The target is the S-layer homology domain-containing protein from Butyricicoccus sp. AM05-1.

Target sequence: MTPYPRQWAKRKGHLRFPFLFELLPFPNITREQLAAMLYRYAGEPDGVADLSAYTDAGSVSAYAEKAVQWCVKNGILTGKTSSTLAPKATATRAECAAMLQRFAAL

Starting binder sequence: MDFAKIFDDEFVKNIPSDATLFQVAYLGFILALLKYKTKEDKLEALEEIIEAVKIKNEKYKKLLDEAYEKFVEIVKEMQ

In silico complex, binder last:
């Protein structure tokens, strides 16, 4: 459970970061697609991570391999469980918010 | 930042629908607010994103234009 929804809820008279995500339709973007977007935003920097602990790392699409490794290395993308990345799973609004916030904090 | 490079054909071919491409662009608007510090830089980033993304479906074009206008209003109201 991410702390974002409650801590970032709209306050009277002010917009907060998580509120911007409440206006987004239910996401269809996958976790690897979001990683690829962020990687391109960063200028495709060098960075690799050892993904061998994740049993589903082989399911990452070729176009997203560098992006997923870079996002994992930088803590932007984390496992869905201790042993899975779930790169093809649809990112929830909370996951999108968390990944964008981590990316922006770099 | 070269937003046209982010939304080039190589990336877009891996985004299966205009609905998803709209969502990618929408997330880009949020990133502009997070990444850039001044109103002027935020507005410039929003404009570059809307100009770079090429959505063919008229429904999603309209939704993106509406989202763009709302984000512009949000930035103009910032302190």
């Amino acid at each position: 459970m991410t702390p974002y929804p409650r801590q970032w809820a709209k306050r009277k008279g002010h917009l907060r970061f998580p509120f911007l995500f409440e206006l987004l339709p239910f996401p269809n973007i996958t976790r690897e697609q979001l990683a690829a977007m962020l990687y391109r935003y960063a200028g495709e920097p060098d960075g690799v991570a050892d993904l061998s602990a994740y049993t589903d790392a082989g399911s990452v699409s070729a176009y997203a391999e560098k992006a997923v490794q870079w996002c994992v290395k930088n803590g932007i993308l984390t496992g869905k469980t201790s042993s899975t990345l779930a790169p093809k799973a649809t990112a929830t609004r909370a996951e999108c918010a968390a990944m964008l916030q981590r990316f922006a904090a770099l | 930042m070269d937003f046209a490079k982010i939304f080039d054909d190589e990336f877009v071919k891996n985004i299966p629908s205009d609905a998803t491409l709209f969502q990618v662009a929408y997330l880009g608007f949020i990133l502009a607010l997070l990444k850039y510090k001044t109103k002027e830089d935020k507005l410039e980033a929003l404009e570059e994103i809307i100009e770079a993304v090429k959505i063919k479906n008229e429904k999603y074009k309209k939704l993106l234009d509406e989202a763009y206008e709302k984000f512009v209003e949000i930035v103009k109201e910032m302190q």

All structures and effects described here are computed predictions, and binding was never measured.

## Candidate 1

Lys5Tyr with Phe11Thr leaves the binder's predicted hold on the target far looser than the starting design's. Beforehand, binder Lys5 makes a backbone hydrogen bond with target Arg40, and Phe11, in the first helix, lies against target Ala36, Met37 and Arg40. The candidate cannot be reliably positioned, perhaps because threonine covers too little of that patch. The starting design remains the incumbent, the best so far.

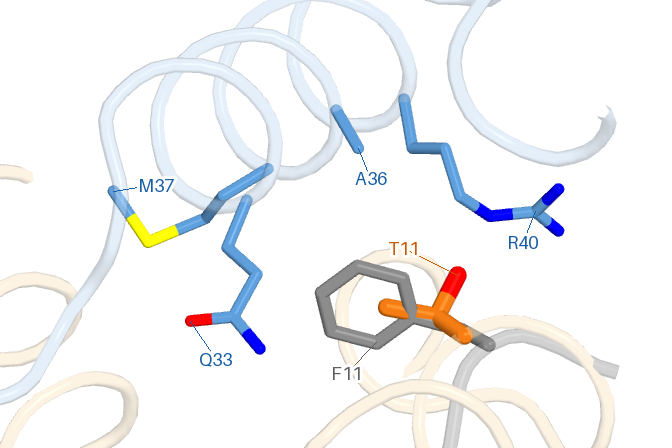
Phe11Thr beside target Ala36, Met37 and Arg40, with the old side chain gray, the new one orange and target residues blue. Each close-up shows one of several predicted models, with close polar atoms joined by dashes; the text goes by what most predictions agree on, which may be fewer bonds.

## Candidate 2

For the variant with Lys5Arg, Glu10Gln, Phe11Tyr and Leu34Lys, predicted affinity declines sharply. Gln10 gains a hydrogen bond to target Arg40 and Tyr11 one to the backbone of target Gln33, while Arg5 trades its bond with target Arg40 for contact with Gly43. Lys34 still meets target Phe17 and Ala104, but a charge may be costly on that nonpolar surface.

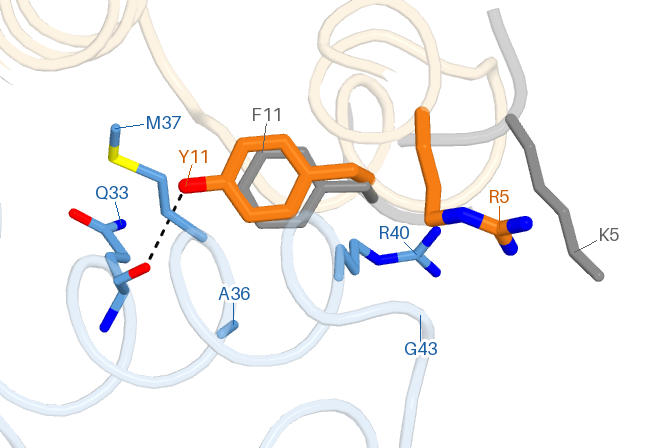
Phe11Tyr and Lys5Arg with target Gln33, Met37, Arg40 and Gly43.

## Candidate 3

With Glu10Met, Pro16Gln, Gly28Leu and Leu31Phe in place, the binder plausibly binds much worse in the model. The first two positions only graze the target. In the second helix, Gly28 makes a backbone hydrogen bond to target Tyr41, and Leu31 nestles among target Leu38, Tyr41, Leu100 and Phe103. Phenylalanine may overfill that space, though no dependable arrangement emerges to show it.

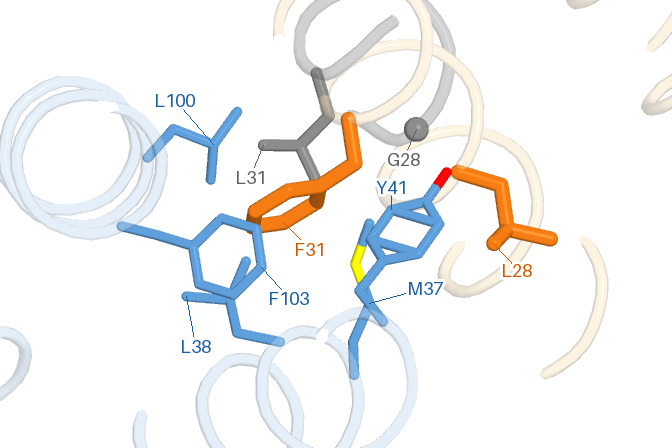
Leu31Phe and Gly28Leu, overlaid on the earlier pose, near target Leu38, Tyr41 and Phe103.

## Candidate 4

The affinity of the Ile6Gln, Thr20Arg variant is estimated to be far below the incumbent's, and its placement is uncertain. Binder Ile6 normally rests on target Arg40 and Tyr41, and Thr20 on target Ile29. Longer, more polar side chains presumably suit these close contacts poorly.

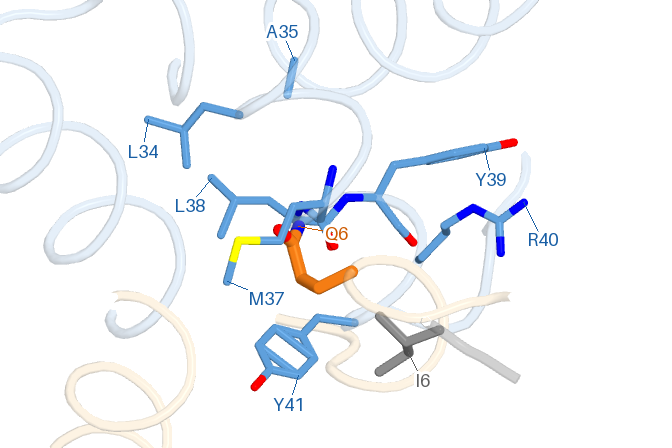
Ile6Gln, overlaid on the earlier pose, near target Met37, Arg40 and Tyr41.

## Candidate 5

Together, Ile6Lys, Asn14Asp, Gln23Ala and Leu34Phe greatly reduce predicted binding, and no credible complex forms. Alanine cannot reproduce the side-chain hydrogen bonding of Gln23, which engages the backbone of target Phe26, Asn28 and Ile29. Lys6 would also bring a positive charge toward target Arg40. Either could matter, as could the other two replacements.

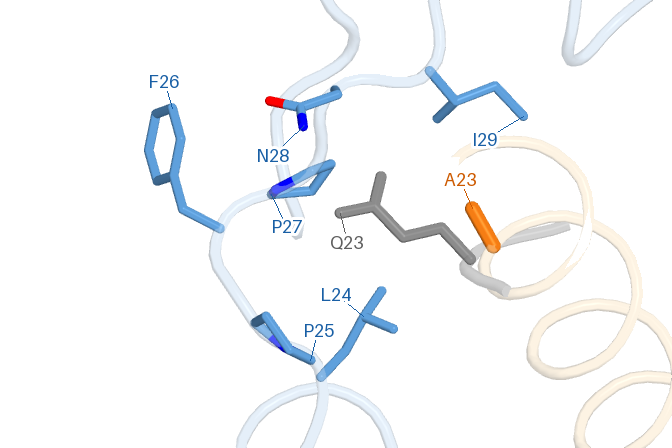
Gln23Ala, overlaid on the earlier pose, beside the target loop from Leu24 to Ile29.

## Candidate 6

Phe3Pro and Leu34Lys leave the modelled grip much looser than the incumbent's. Pro3 gives up the aromatic contact with target Tyr41, and Lys34 keeps target Ala104 but loses Phe17. Both replacements strip away hydrophobic packing, which probably explains the decline.

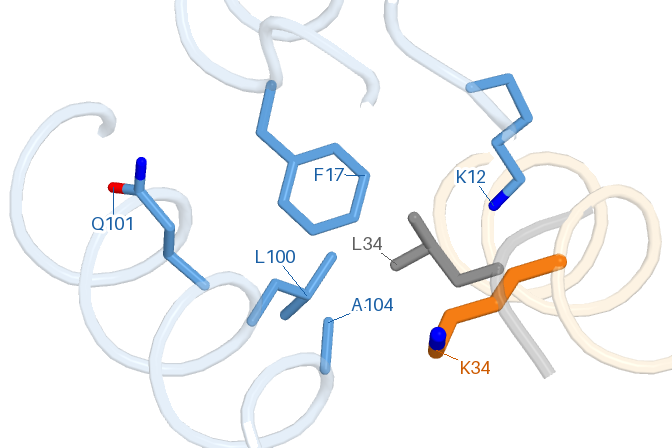
Leu34Lys with target Phe17, Leu100 and Ala104.

## Candidate 7

For the variant with Ala19Pro, Leu27Met, Leu31His and Phe71Met, computed affinity falls steeply, and the binder finds no convincing position. Leu27 ordinarily sits among target Phe21, Ile29, Met37, Cys96 and Leu100, and Phe71 touches target Leu20. Disturbing these contacts while putting a polar histidine in the greasy site of Leu31 may undermine the center of the interface.

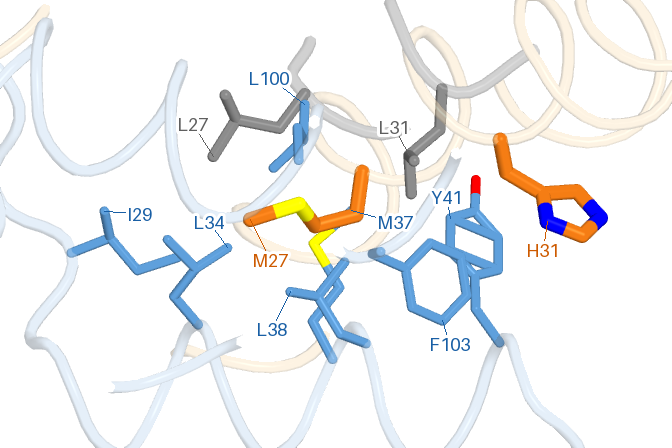
Leu27Met and Leu31His, overlaid on the earlier pose, among target Ile29, Met37, Tyr41 and Leu100.

## Candidate 8

With Ile49Met and Met78Glu in place, the binder is predicted to bind better. Neither new residue touches the target consistently, so the local contacts do not explain the gain. Elsewhere, binder Asp2 forms a backbone hydrogen bond with target Tyr41, and Lys5 exchanges its bond to target Arg40 for packing against Arg40 and Glu44. Both replacements are carried into the new incumbent.

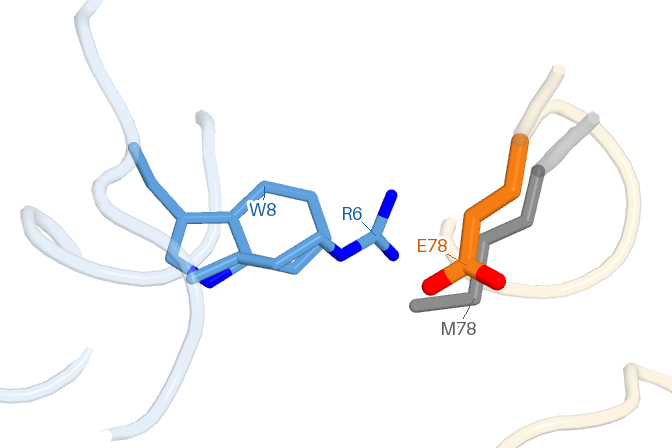
Met78Glu with target Arg6 and Trp8.

## Candidate 9

The Phe3Tyr, Tyr26Ala variant's estimated affinity is much lower than the incumbent's, with no trustworthy binding geometry. Tyr3 merely adds a hydroxyl to the ring beside target Tyr41, whereas Ala26 removes the ring that lies on target Leu23 and Leu24. The latter seems the likelier cause.

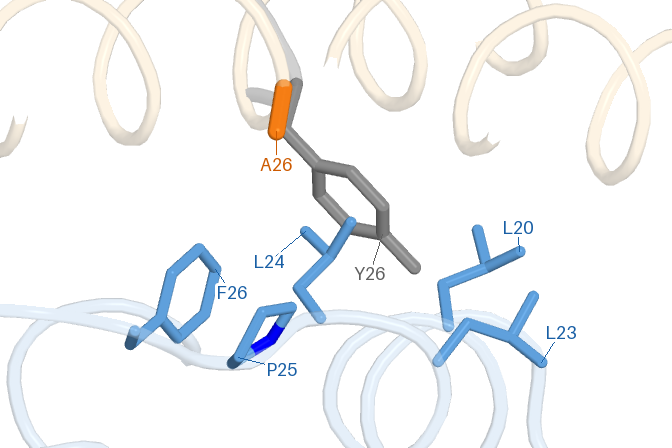
Tyr26Ala with target Leu20, Leu23 and Leu24.

## Candidate 10

Ile6Leu with Ile30Phe markedly weakens predicted binding. Leu6 retains target Met37 but swaps Tyr41 for Arg40, and the bond between binder Asp2 and target Tyr41 disappears. Phe30 meets the same target residues as isoleucine: Phe17, Leu20, Phe21 and Leu100. Since both replacements are hydrophobic, shape appears to matter at one or both sites.

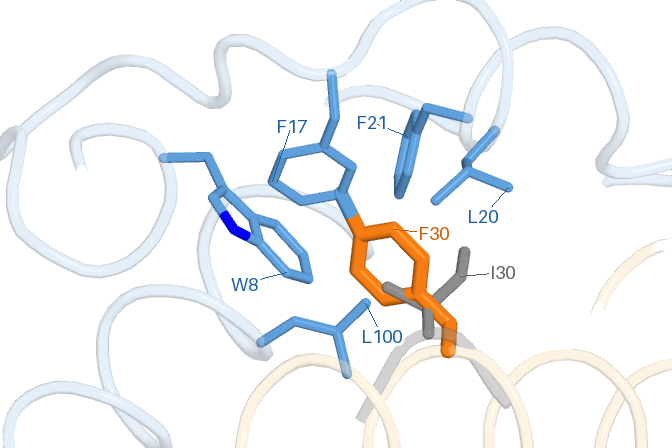
Ile30Phe among target Phe17, Leu20, Phe21 and Leu100.

## Candidate 11

Tyr26Glu and Ile30Thr leave the predicted hold looser than the incumbent's. Glu26 only skims target residues Phe19 to Leu23, while Thr30 keeps target Phe17 and Leu100 but loses Leu20 and Phe21. The binder shifts, and its Phe22 moves from target Pro25 onto Leu23 and Leu24, perhaps partly making up for the lost nonpolar surface.

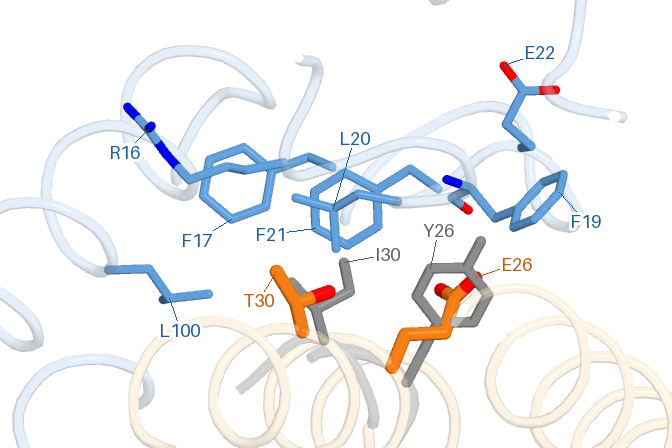
Ile30Thr and Tyr26Glu with target Phe17, Leu20, Phe21 and Leu100.

## Candidate 12

For the variant with Asp18Pro, Lys35Thr, Tyr36Glu and Lys70Glu, predicted affinity holds roughly steady. Glu36 loses the tyrosine's hydrogen bond to target Tyr41, but Thr35 supplies one and packs against target Tyr41, Phe103 and Ala104, so the two may offset each other. Pro18 and Glu70 make little or no contact. The incumbent is retained.

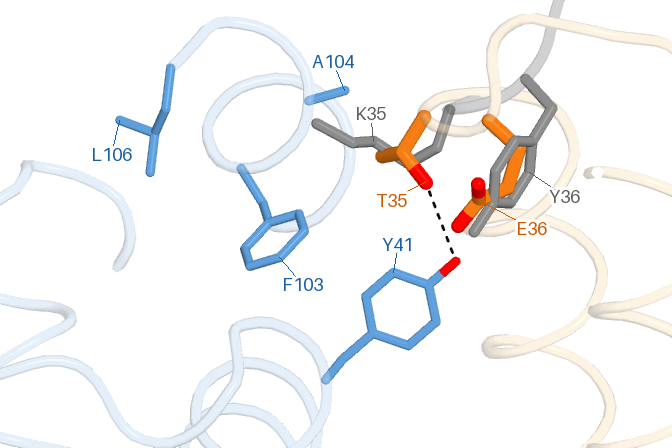
Lys35Thr and Tyr36Glu with target Tyr41, Phe103 and Ala104.

## Candidate 13

With Lys5Glu and Leu33Phe in place, the binder plausibly binds far worse in the model. Reversing the charge at position 5 removes a salt bridge to target Glu44, and nearby binder residues Asp2, Ile6 and Asp8 each lose a contact. A regained backbone bond to target Arg40 and closer packing of Phe33 on target Leu20 apparently do not compensate.

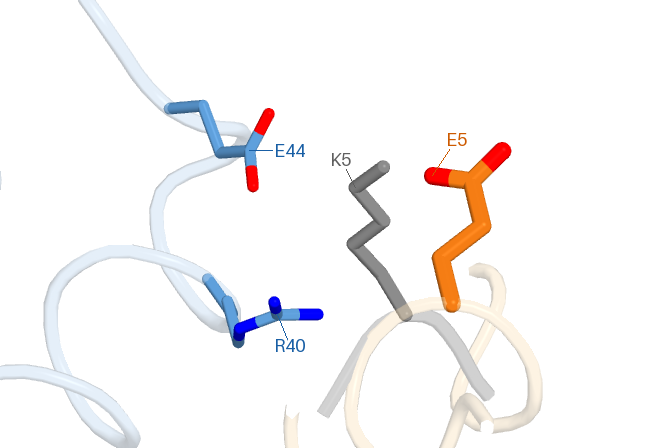
Lys5Glu with target Arg40 and Glu44.

## Candidate 14

The variant with Gln23Glu, Gly28Leu, Lys54Asn and Lys70Gln has a higher estimated affinity than the incumbent. Glu23 keeps hydrogen bonds to the backbone of target Asn28 and Ile29 and adds one to the Asn28 side chain. Leu28 packs against target Met37 and Tyr41, plausibly filling space that glycine leaves empty. Gln70 reaches target Tyr4, while Asn54 stays off the interface.

No single replacement can be credited, but all four are carried forward. The presence of Leu28 here suggests that it was not by itself responsible for the result of candidate 3.

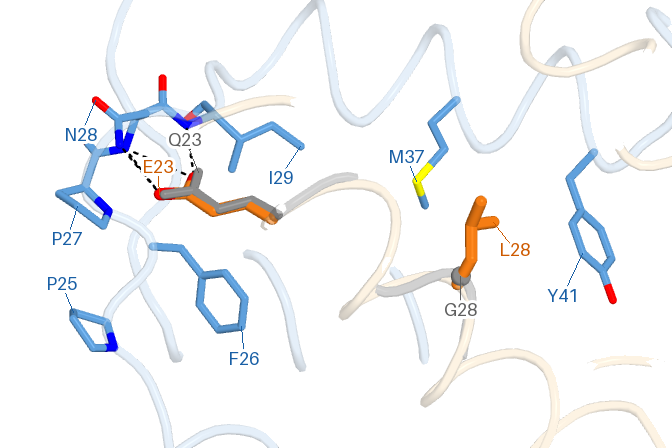
Gln23Glu and Gly28Leu with target Asn28, Ile29, Met37 and Tyr41.

## Candidate 15

Asn14Asp and Glu77Gln reduce predicted binding. Asp14 still touches target Tyr63 but loses the backbone hydrogen bond with target Gln33, and binder Asp8 no longer packs on target Arg40. Because Gln77 only brushes target Gly13, a disturbance around the binder's first helix is the more likely explanation.

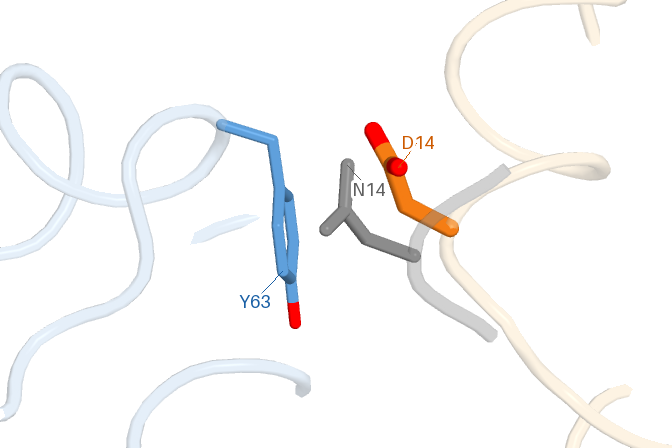
Asn14Asp beside target Tyr63.

## Candidate 16

Phe11Asn and Tyr26Trp leave the computed hold far looser than the incumbent's, without a reliable placement. Asparagine removes the ring covering target Ala36, Met37 and Arg40. Tryptophan lacks the hydroxyl with which Tyr26 can bond to the backbone of target Leu20, and may be too bulky beside target Leu24 and Phe26.

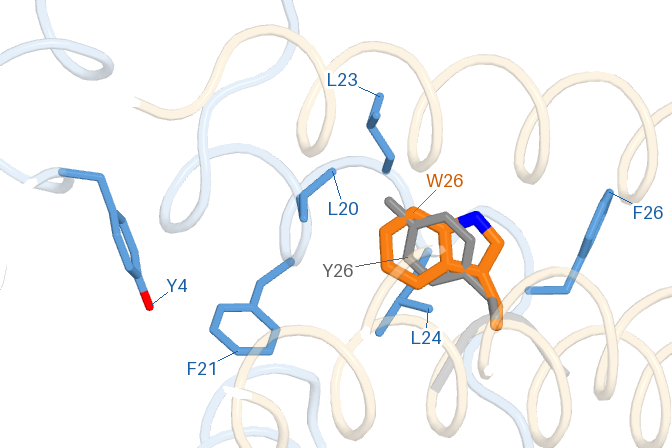
Tyr26Trp with target Leu20, Leu24 and Phe26.

## Candidate 17

For the variant with Met1Phe, Leu63Met, Glu66Arg and Ala67Ile, modelled affinity drops substantially. Phe1 preserves the contact with target Tyr41, but the three replacements in the fourth helix lose their mostly light contacts with target Pro3 and Tyr4. Binder Phe22 and Glu23 also slip off target Leu24 and Phe26, respectively. These modest changes only partly explain so large a decline.

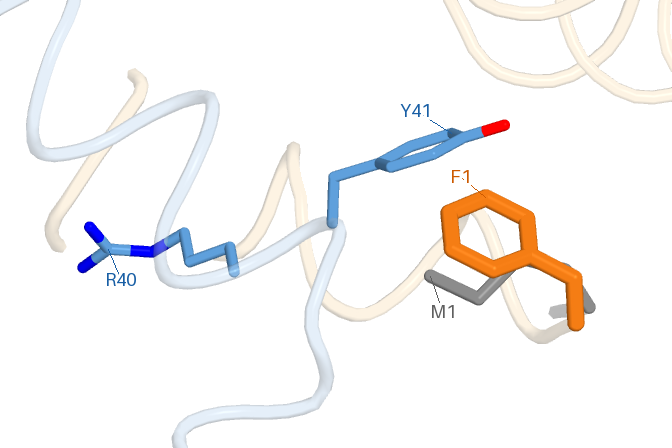
Met1Phe with target Arg40 and Tyr41.

## Candidate 18

With Asp8Trp, Thr20Gln, Ile30Thr and Leu34Arg in place, the binder is expected to bind much worse, and its position is unresolved. Tryptophan cannot form the salt bridge that Asp8 makes with target Arg40, and Gln20 alters a contact with target Asn28 and Ile29. Thr30 and Arg34 bring polarity to the hydrophobic surface around target Phe17 and Leu100, a probable further cost.

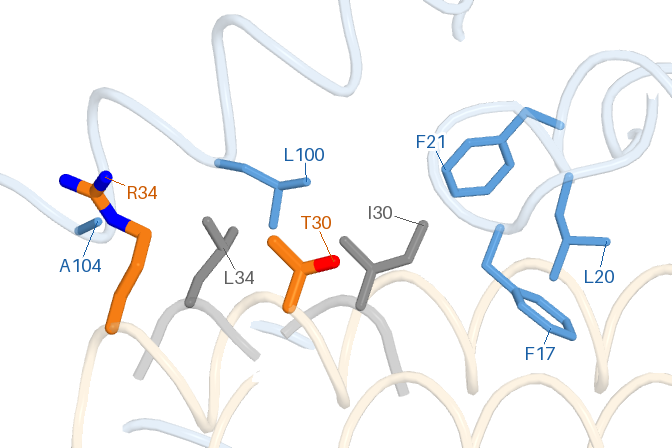
Leu34Arg and Ile30Thr with target Phe17, Leu100 and Ala104.

## The resulting design

Candidate 14 is the best overall and is predicted to bind far better than the starting design. It carries Gln23Glu, Gly28Leu, Ile49Met, Lys54Asn, Lys70Gln and Met78Glu, and its interface is modelled with confidence.

Final binder sequence: MDFAKIFDDEFVKNIPSDATLFEVAYLLFILALLKYKTKEDKLEALEEMIEAVNIKNEKYKKLLDEAYEQFVEIVKEEQ

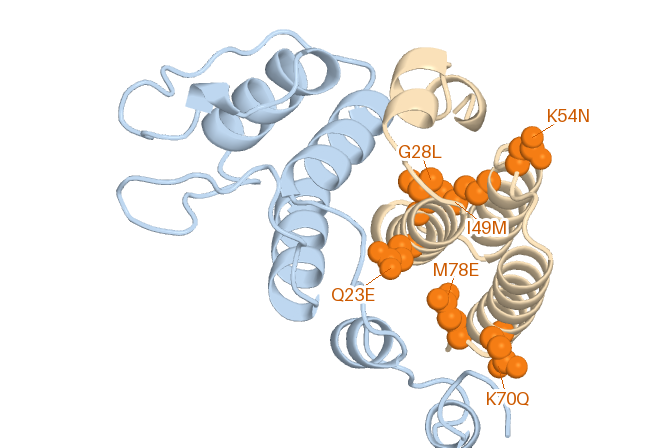
The final complex, with the target pale blue, the binder pale orange and side chains that differ from the start as orange spheres.

## What the target favors

Because every candidate combines replacements, the preferences at individual positions are inferences. The predictions favor an aliphatic face on the binder's second helix, formed by Leu27, Leu28, Ile30, Leu31 and Leu34, against target Phe17, Phe21, Met37, Tyr41, Leu100 and Phe103. Beside it, they favor a tyrosine at binder position 26 for target Leu20 and Leu24, and a hydrogen-bonding glutamate or glutamine at 23 for the target loop at Asn28 and Ile29.

Around target Arg40 and Tyr41, the preferred binder residues are the hydrophobic Phe3, Ile6 and Phe11, with Asp8 and Glu10 providing salt bridges to the arginine. A neutral Asn14 suits the neighboring site at target Gln33 and Tyr63. Binder positions 18, 35, 36 and 70 appear more tolerant.

The changes to avoid are polar, charged or aromatic substitutes on the aliphatic face, and removal or enlargement of the rings at binder positions 11 and 26. Extra contacts are not sufficient in themselves, since candidate 2 gains hydrogen bonds and still loses much of its predicted affinity.